# Nanobody positions against a glutaredoxin-domain target, trial by trial

The target is a glutaredoxin domain-containing protein, and the binder is a nanobody.

Target sequence: MLEKSGTLAEDIVWSAINQNSLVLFSKSYCPYCKKTKETLAALGAKPLVFELDLREDGAAIQAFLFRLTRQSTVPNLFIKTKSVGGNDDVQALQRSGELVERLKKVRAIV

Starting nanobody sequence: QVQLQESGGGLVQPGGSLRLSCAASGTETLSDAVGWYRQAPGKERELVASINNGGLIFYAESVEGRFTISRDNVKNTLYLQMNSLKPEDTAMYYCRDFITKSWGQGTQVTVSS

Folding the sequences together gives this model.
Amino acid sequence: MLEKSGTLAEDIVWSAINQNSLVLFSKSYCPYCKKTKETLAALGAKPLVFELDLREDGAAIQAFLFRLTRQSTVPNLFIKTKSVGGNDDVQALQRSGELVERLKKVRAIV
Amino acid sequence: QVQLQESGGGLVQPGGSLRLSCAASGTETLSDAVGWYRQAPGKERELVASINNGGLIFYAESVEGRFTISRDNVKNTLYLQMNSLKPEDTAMYYCRDFITKSWGQGTQVTVSS
């Protein structure tokens, strides 16, 4: 069999951000992740969420996200393939009104 | 799944250059996100470089500045230009389509005086 392994962490990240308009890498217990989810929900956005603490490959995904974005923490939000950053970055975009504009541009909200 | 075929490997002296190619077979196309891995004897496979159609590019630190990944969507081909080759670049090089989860069969690069 030519394929030596199943799904790679790189596969997960690349597939998610290329195939979905809004992707959130998260941990289920993280209060900053909860705040980010609430901010997005208030705008009517529904991200594809990866709860890294609930996945066997979660640490590998987080390690690759660091190599790709230089952010080692969650939440780690992507709008299309563009990294937004963590909760502080999301809240800053919300305060400026830019978050709504970017979400509409990629049709993550109406 | 996309079937992938690498080419362009060979024996080269240190400091030399090679260009690897990866093509999808038949009527298949490369997906939006593709890359190159390598595996030296006795070592784990490592990501060398990746690229998507949106222009997001990643390089491993060990190859940055020496290797250039590119794609030609007209020819449906992924490339890796390898300059300033070192003996530690010796490995089997594999093309990966991250979306279809397909591997090529590999092309050997050997850097030796």

Everything below, structures and binding outcomes alike, comes from computational prediction; nothing was measured in a lab. Residues are numbered sequentially along each chain, not by an antibody scheme.

## CDR1, CDR2 and the middle of CDR3

Trial 1 combined two mutations on the incumbent (the best design so far, here the starting one): A33Y in CDR1 and F58W in CDR2. The predicted binding call for A33Y/F58W against the target was a large loss, so the incumbent stayed. Binder A33 had been sitting against target W14, and binder F58 against target R67. With both mutations in, the model didn't settle on a pose worth trusting, so the new contacts can't be read. Both replacements are larger than what they replaced, and crowding is a reasonable guess, but the pair doesn't say which one did the damage.

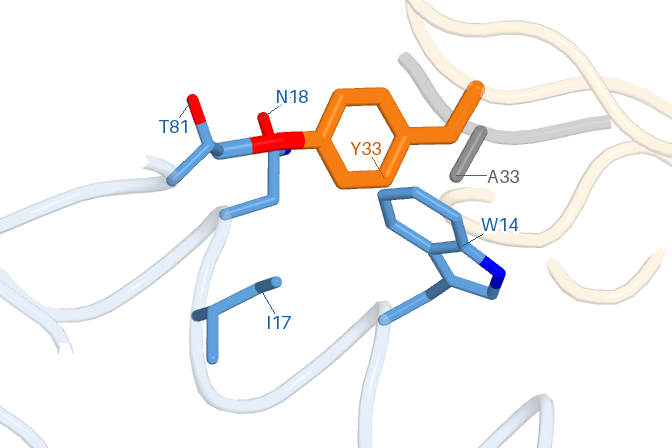
Close-up of A33Y, with the old side chain in gray, the new one in orange and target residues W14, I17, N18 and T81 in blue. In every panel, a dashed line is a polar contact in that particular model; the discussion ignores those that don't recur across predictions.

Trial 2 was R96L, in CDR3. Following R96L, the binder–target complex showed impaired predicted binding, and the mutation was dropped. In the incumbent, R96 packed against target L8 and formed a salt bridge with target D11. L96 had no lasting contact with the target, and the whole pose shifted. Binder Y37 swapped its hydrogen bond from target E10 to D11 and came off L8, while binder L47 lost target F64. There were small gains too: A33 reached target N18, and N52 hydrogen-bonded to the backbone of target T81. The likely problem is charge, since leucine has none to pair with D11.

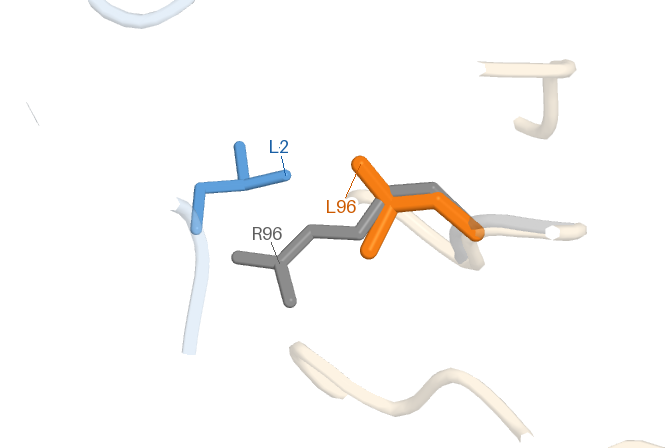
Close-up of R96L, with the old binder laid onto the new pose and target residue L2 drawn.

Trial 3 paired A33M in CDR1 with F98M in CDR3. Model output for A33M/F98M: strongly impaired predicted binding to the target, which left the incumbent in place. A33 had its contact with target W14. F98 was doing more, packing against target E10, D11 and W14 while its backbone hydrogen-bonded to target S15. The modelled complex was too uncertain to show what either methionine did. Losing the aromatic ring at 98 may have hurt, but A33 changed at the same time, so the blame can't be assigned.

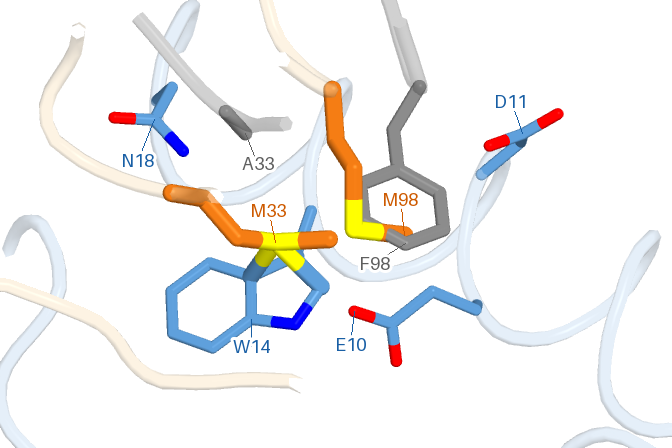
Close-up of A33M and F98M, with target residues E10, D11, W14 and N18 drawn.

Trial 4 went back to CDR3 with R96G. Predicted binding affinity following R96G turned out lower, so R96 was kept. The arginine's salt bridge with target D11 and its packing on target L8 both went, and G96 made no steady contact of its own. The pose moved again: Y37 and W103 left target L8, and K101 left target T7. In exchange, L47 touched target E10, I99 touched N18 and W103 touched L2. Glycine has no side chain to offer D11 or L8, which probably explains the loss.

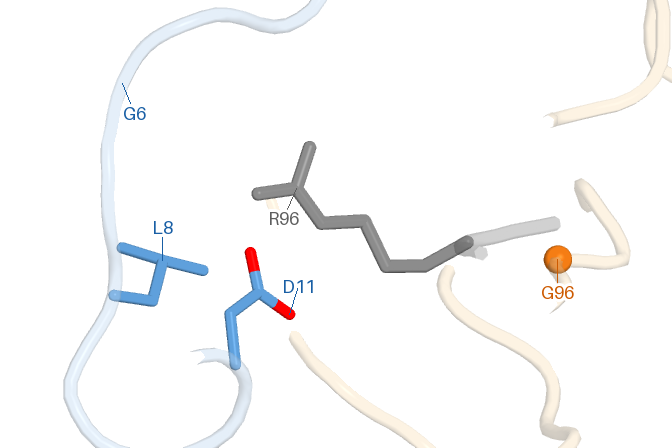
Close-up of R96G, with target residues G6, L8 and D11 drawn.

## The CDR2 face and position 98

Trial 5 was L56G, in CDR2. So here's the deal with the L56G variant: it was predicted to bind the target about the same, and the incumbent stayed. L56 had packed against target W14. G56 had no steady contact, and neighboring S50 lost its own packing on W14. Two contacts gone with no real predicted cost suggests that the leucine wasn't contributing much, perhaps because other binder residues still covered W14.

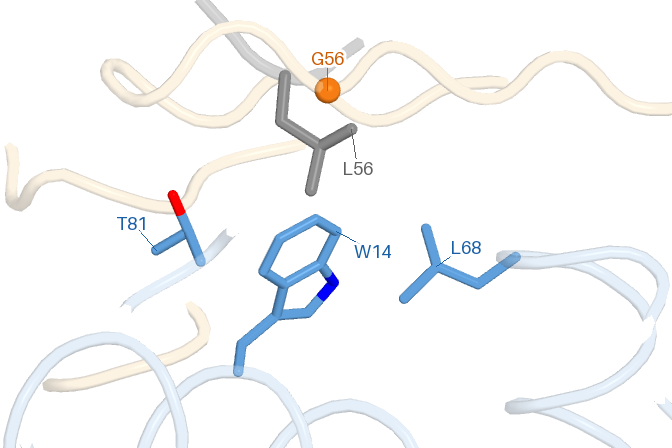
Close-up of L56G, with target residues W14, L68 and T81 drawn.

Trial 6 put a bigger ring into CDR3 with F98W. The predicted binding call for F98W against the target was a loss, and F98 stayed. W98 still packed on target W14 and gained a hydrogen bond to target D11, but it gave up packing on E10 and D11 as well as the backbone hydrogen bond to S15. The pose shifted, and Y37 lost both target L8 and its hydrogen bond to E10. A33 moved from W14 to N18, L47 picked up E10, and N52 hydrogen-bonded to the backbone of T81. Tryptophan is aromatic like phenylalanine, so its extra size is the likelier culprit.

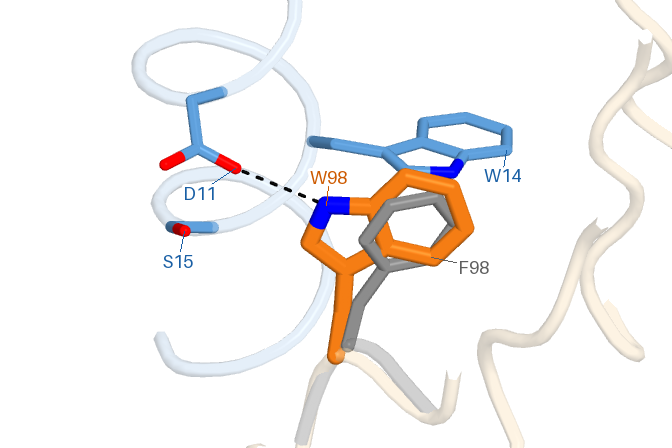
Close-up of F98W, with the old binder laid onto the new pose and target residues D11, W14 and S15 drawn.

Trial 7 was S50Y, in CDR2. Following S50Y, the binder–target complex showed severely impaired predicted binding, and S50 was retained. The serine had packed against target W14. No reliable pose came back for Y50, so its contacts are unknown. Tyrosine is far bulkier than serine, and this spot may simply lack the room.

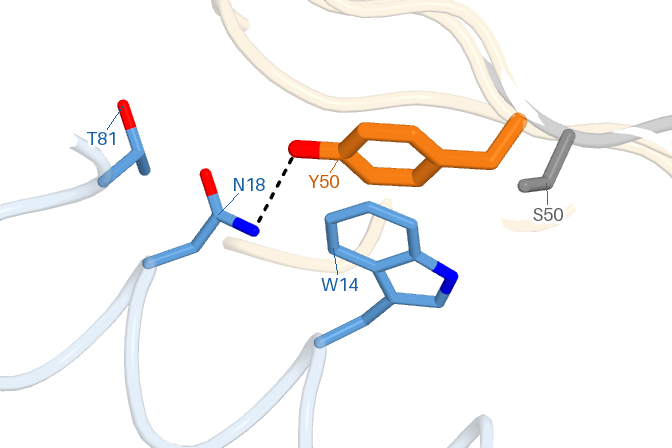
Close-up of S50Y, with target residues W14, N18 and T81 drawn.

Trial 8 tested F58Y, also in CDR2. Model output for F58Y: essentially unaltered predicted binding to the target, so it wasn't carried forward. F58 had packed on target R67, and Y58 did the same. The added hydroxyl found no hydrogen bond to the target, which fits the flat result.

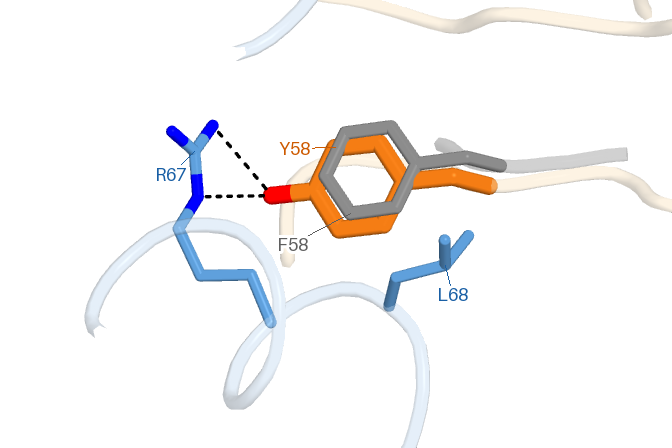
Close-up of F58Y, with target residues R67 and L68 drawn.

## Position 99 in CDR3

Trial 9 was I99D, right next to F98. Predicted binding affinity following I99D turned out much lower, and the incumbent was unchanged. I99 had made only light contact with target S15, N18 and Q19. The model had no dependable placement for the aspartate version, so there are no new contacts to discuss. One plausible reason is that a negative charge was unwelcome on a site that already contains target E10 and D11.

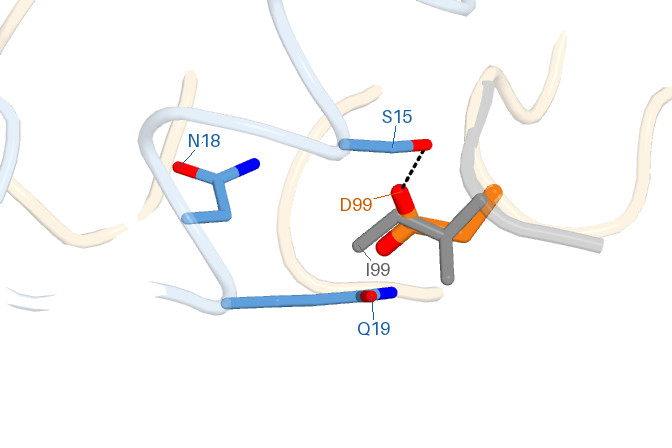
Close-up of I99D, with target residues S15, N18 and Q19 drawn.

Trial 10 tried the longer acid, I99E. So here's the deal with the I99E variant: it was predicted to bind the target worse, and I99 stayed. This time the pose was readable. E99 gained a hydrogen bond to target N18, but Y37 lost its hydrogen bond to target E10 and R96 lost its packing on target L8. The same charge argument could apply, and the new hydrogen bond evidently didn't make up for it in the prediction.

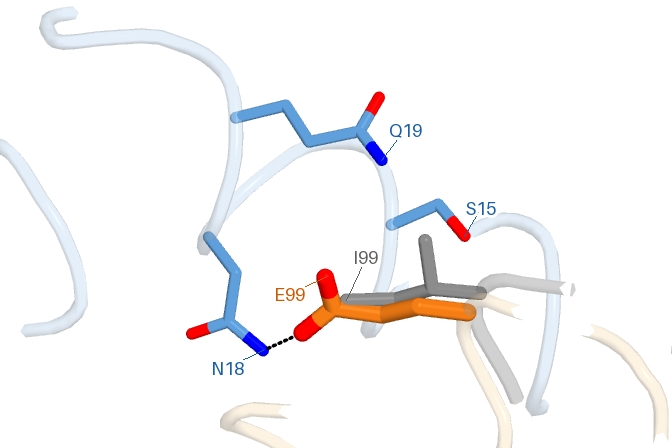
Close-up of I99E, with target residues S15, N18 and Q19 drawn.

Trial 11 changed both neighbors at once, F98L/I99R. The predicted binding call for F98L/I99R against the target was a large loss, so neither mutation was kept. F98 had its packing on target E10, D11 and W14 plus the backbone hydrogen bond to S15, while I99 had only its light contacts. The model couldn't place the double mutant with confidence. Leucine lacks the aromatic ring and arginine adds a charge, and either could matter; the trial can't separate them.

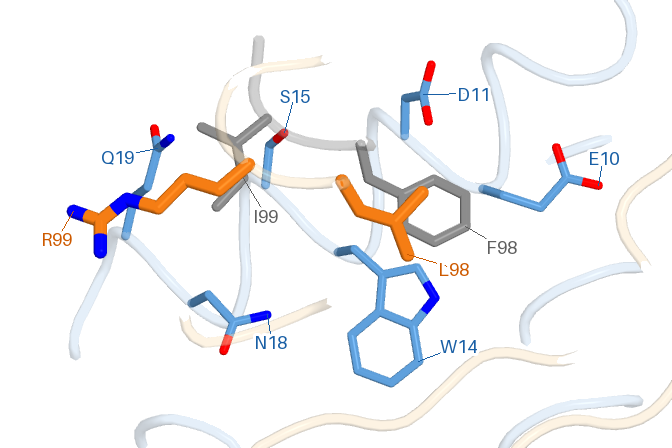
Close-up of F98L and I99R, with target residues E10, D11, W14, S15, N18 and Q19 drawn.

## CDR2 and CDR3 together

Trial 12 combined L56T in CDR2 with F98Y in CDR3. Following L56T/F98Y, the binder–target complex showed greatly improved predicted binding, and this double mutant became the new incumbent. Oddly, the listed contacts hardly changed. T56 still packed on target W14, as L56 had. Y98 kept the packing on target E10, D11 and W14 along with the backbone hydrogen bond to S15. Both mutations added a hydroxyl, but the contacts don't explain such a large gain, and the pair doesn't show which mutation earned it.

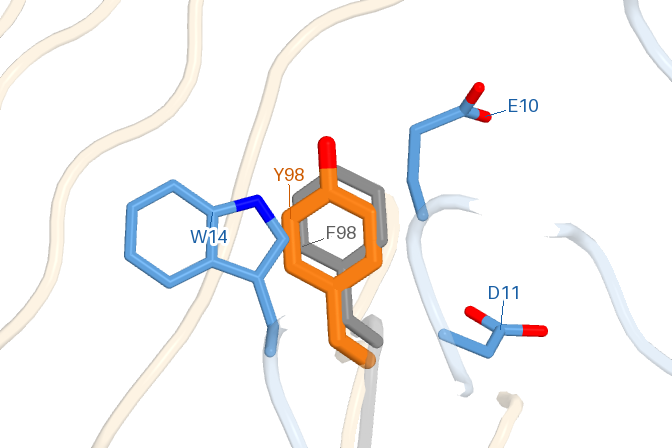
Close-up of F98Y, with target residues E10, D11 and W14 drawn.

Trial 13 was G54D, in CDR2 of the new incumbent. Model output for G54D: improved predicted binding to the target, so D54 was carried forward. G54 had only brushed target K82. D54 made a salt bridge with K82 and a hydrogen bond to target T81. Putting a negative charge next to a lysine is the natural explanation.

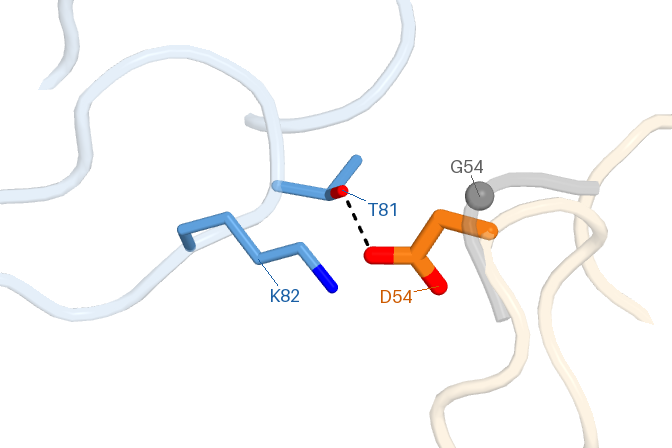
Close-up of G54D, with target residues T81 and K82 drawn.

Trial 14 cut the CDR3 tyrosine down with Y98S. Predicted binding affinity following Y98S turned out lower, and Y98 stayed. S98 kept the backbone hydrogen bond to target S15 and the packing on D11 and W14, and even added a hydrogen bond to D11. It lost E10, though, and R96 lost both its hydrogen bond to the backbone of target G6 and its packing on L8. Serine is small and has no ring, so it probably couldn't replace the tyrosine's packing.

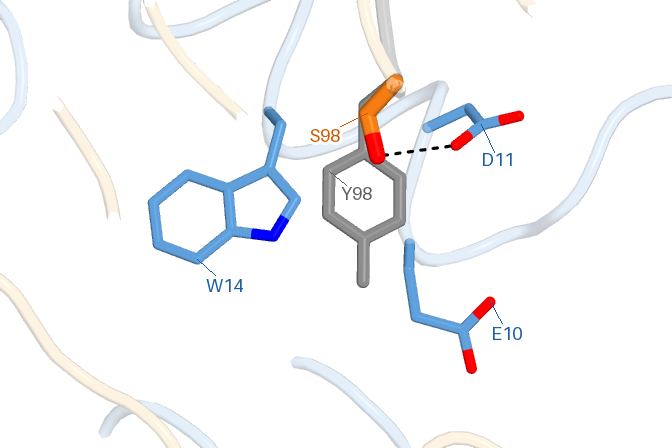
Close-up of Y98S, with target residues E10, D11 and W14 drawn.

Trial 15 returned to CDR2 with F58I. So here's the deal with the F58I variant: it was predicted to bind the target better, and it became the incumbent. F58 had packed on target R67 alone, whereas I58 packed on F64, R67 and L68. Nearby, T56 gained a hydrogen bond to target K82 and D54 added packing on it, while L47 lost F64. A nonpolar, nonaromatic side chain seems to suit F64 and L68.

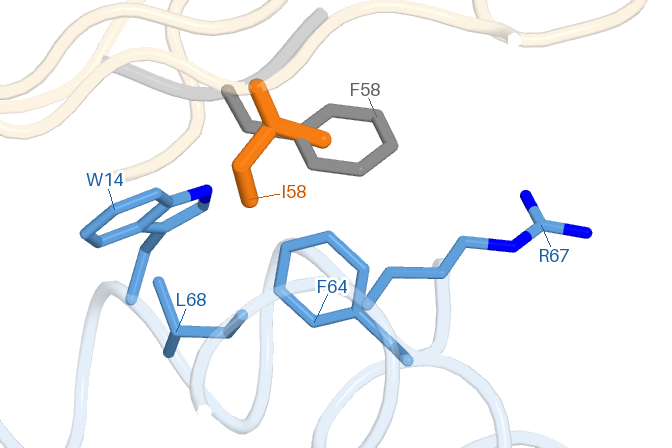
Close-up of F58I, with target residues W14, F64, R67 and L68 drawn.

Trial 16 made I58L in CDR2 and Y98I in CDR3 together. The predicted binding call for I58L/Y98I against the target was a large loss, so both were discarded. L58 packed only on target F64, without R67 or L68. I98 kept D11 and W14 but lost E10 and the backbone hydrogen bond to S15. Elsewhere, R96 lost the G6 backbone and L8, and D54 lost its packing on T81; L47 gained E10. The missing ring at 98 is one likely factor, but the two mutations weren't separated.

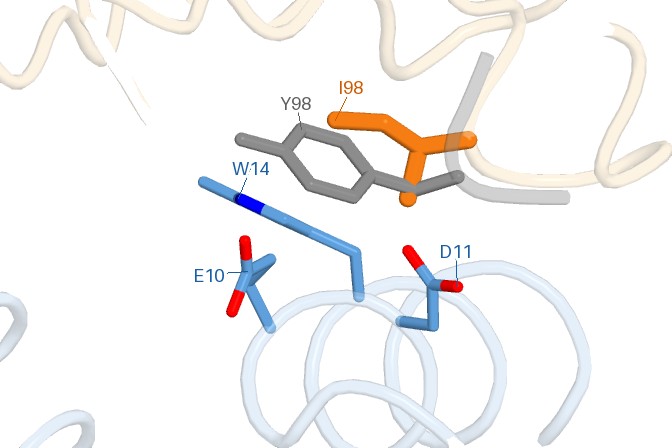
Close-up of Y98I, with target residues E10, D11 and W14 drawn.

Trial 17 repeated R96L, now on the improved background. Following R96L, the binder–target complex showed severely impaired predicted binding, and R96 was kept. By this point R96 had a salt bridge with target D11, a hydrogen bond to the backbone of G6 and packing on L8. L96 managed only a light touch on L8. T56 also lost its hydrogen bond to K82, D54 its packing on T81, and I99 its contact with S15. New contacts from I99 to N18 and Q19, and a hydrogen bond from S50 to W14, didn't compensate. Again, leucine can't supply the charge that D11 calls for.

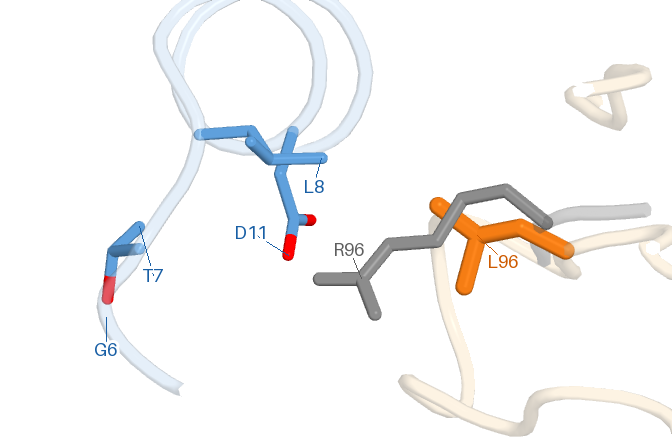
Close-up of R96L, with target residues G6, T7, L8 and D11 drawn.

Trial 18 replaced two CDR2 residues, D54W/T56M. Model output for D54W/T56M: impaired predicted binding to the target, so the incumbent held. D54's salt bridge with target K82 and hydrogen bond to T81 disappeared, and W54 packed on N18 instead. M56 spread over W14, I17, L68 and T81 but lost T56's hydrogen bond to K82. In CDR3, I99 gained Q19, and K101 traded its packing on D11 for a hydrogen bond to T7. Losing the charge pair with K82 probably outweighed the extra packing, though the trial doesn't isolate either mutation.

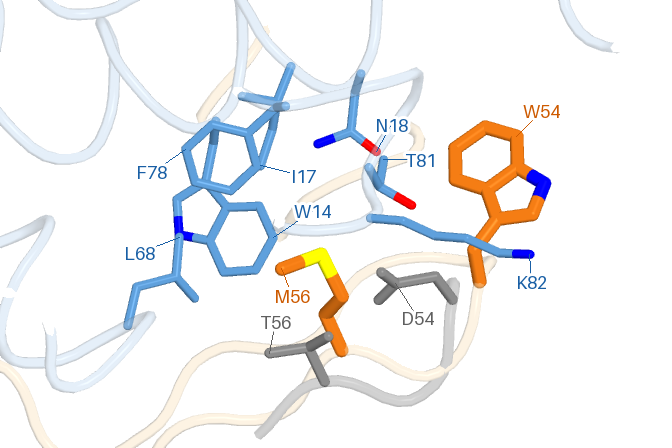
Close-up of D54W and T56M, with target residues W14, I17, N18, L68, F78, T81 and K82 drawn.

The overall best was therefore the incumbent from trial 15, which carries G54D, L56T, F58I and F98Y and is predicted to bind far better than the start.

Best design sequence: QVQLQESGGGLVQPGGSLRLSCAASGTETLSDAVGWYRQAPGKERELVASINNDGTIIYAESVEGRFTISRDNVKNTLYLQMNSLKPEDTAMYYCRDYITKSWGQGTQVTVSS

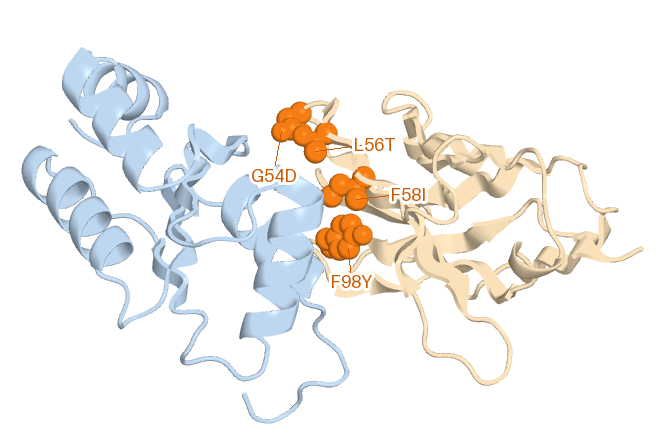
The whole final complex, with the target in pale blue, the binder in pale orange and the side chains that differ from the start as orange spheres.

## What this target wants from a binder

The predictions favor a positive charge at binder position 96, facing target D11. Arginine there also reaches L8 and the G6 backbone, and every replacement tried, leucine twice and glycine once, was predicted to lose.

Position 98 favors a mid-sized aromatic side chain against target E10, D11 and W14. Phenylalanine worked and tyrosine sits in the best design, though its gain arrived together with L56T. Tryptophan and serine each lost on their own. Methionine, leucine and isoleucine appeared only in losing pairs, so the case against them is weaker.

In CDR2, position 54 favors a negative charge for target K82, and aspartate earned that on its own. Position 58 favors isoleucine over F64, R67 and L68; phenylalanine and tyrosine were about equal to each other and behind it, while leucine and tryptophan were tested only in losing pairs. Position 56 looks forgiving: glycine was neutral in place of leucine, and threonine was part of the biggest predicted gain.

Near target W14, small residues look safest. Tyrosine at 50 was a large predicted loss by itself. Bigger residues at 33 also went badly, but always alongside another mutation.

At 99, keep isoleucine and avoid acids, since aspartate and glutamate both lost alone. Arginine there was never tested by itself. Overall, the predictions favor matching charges to D11 and K82, keeping a ring at 98, and not crowding W14.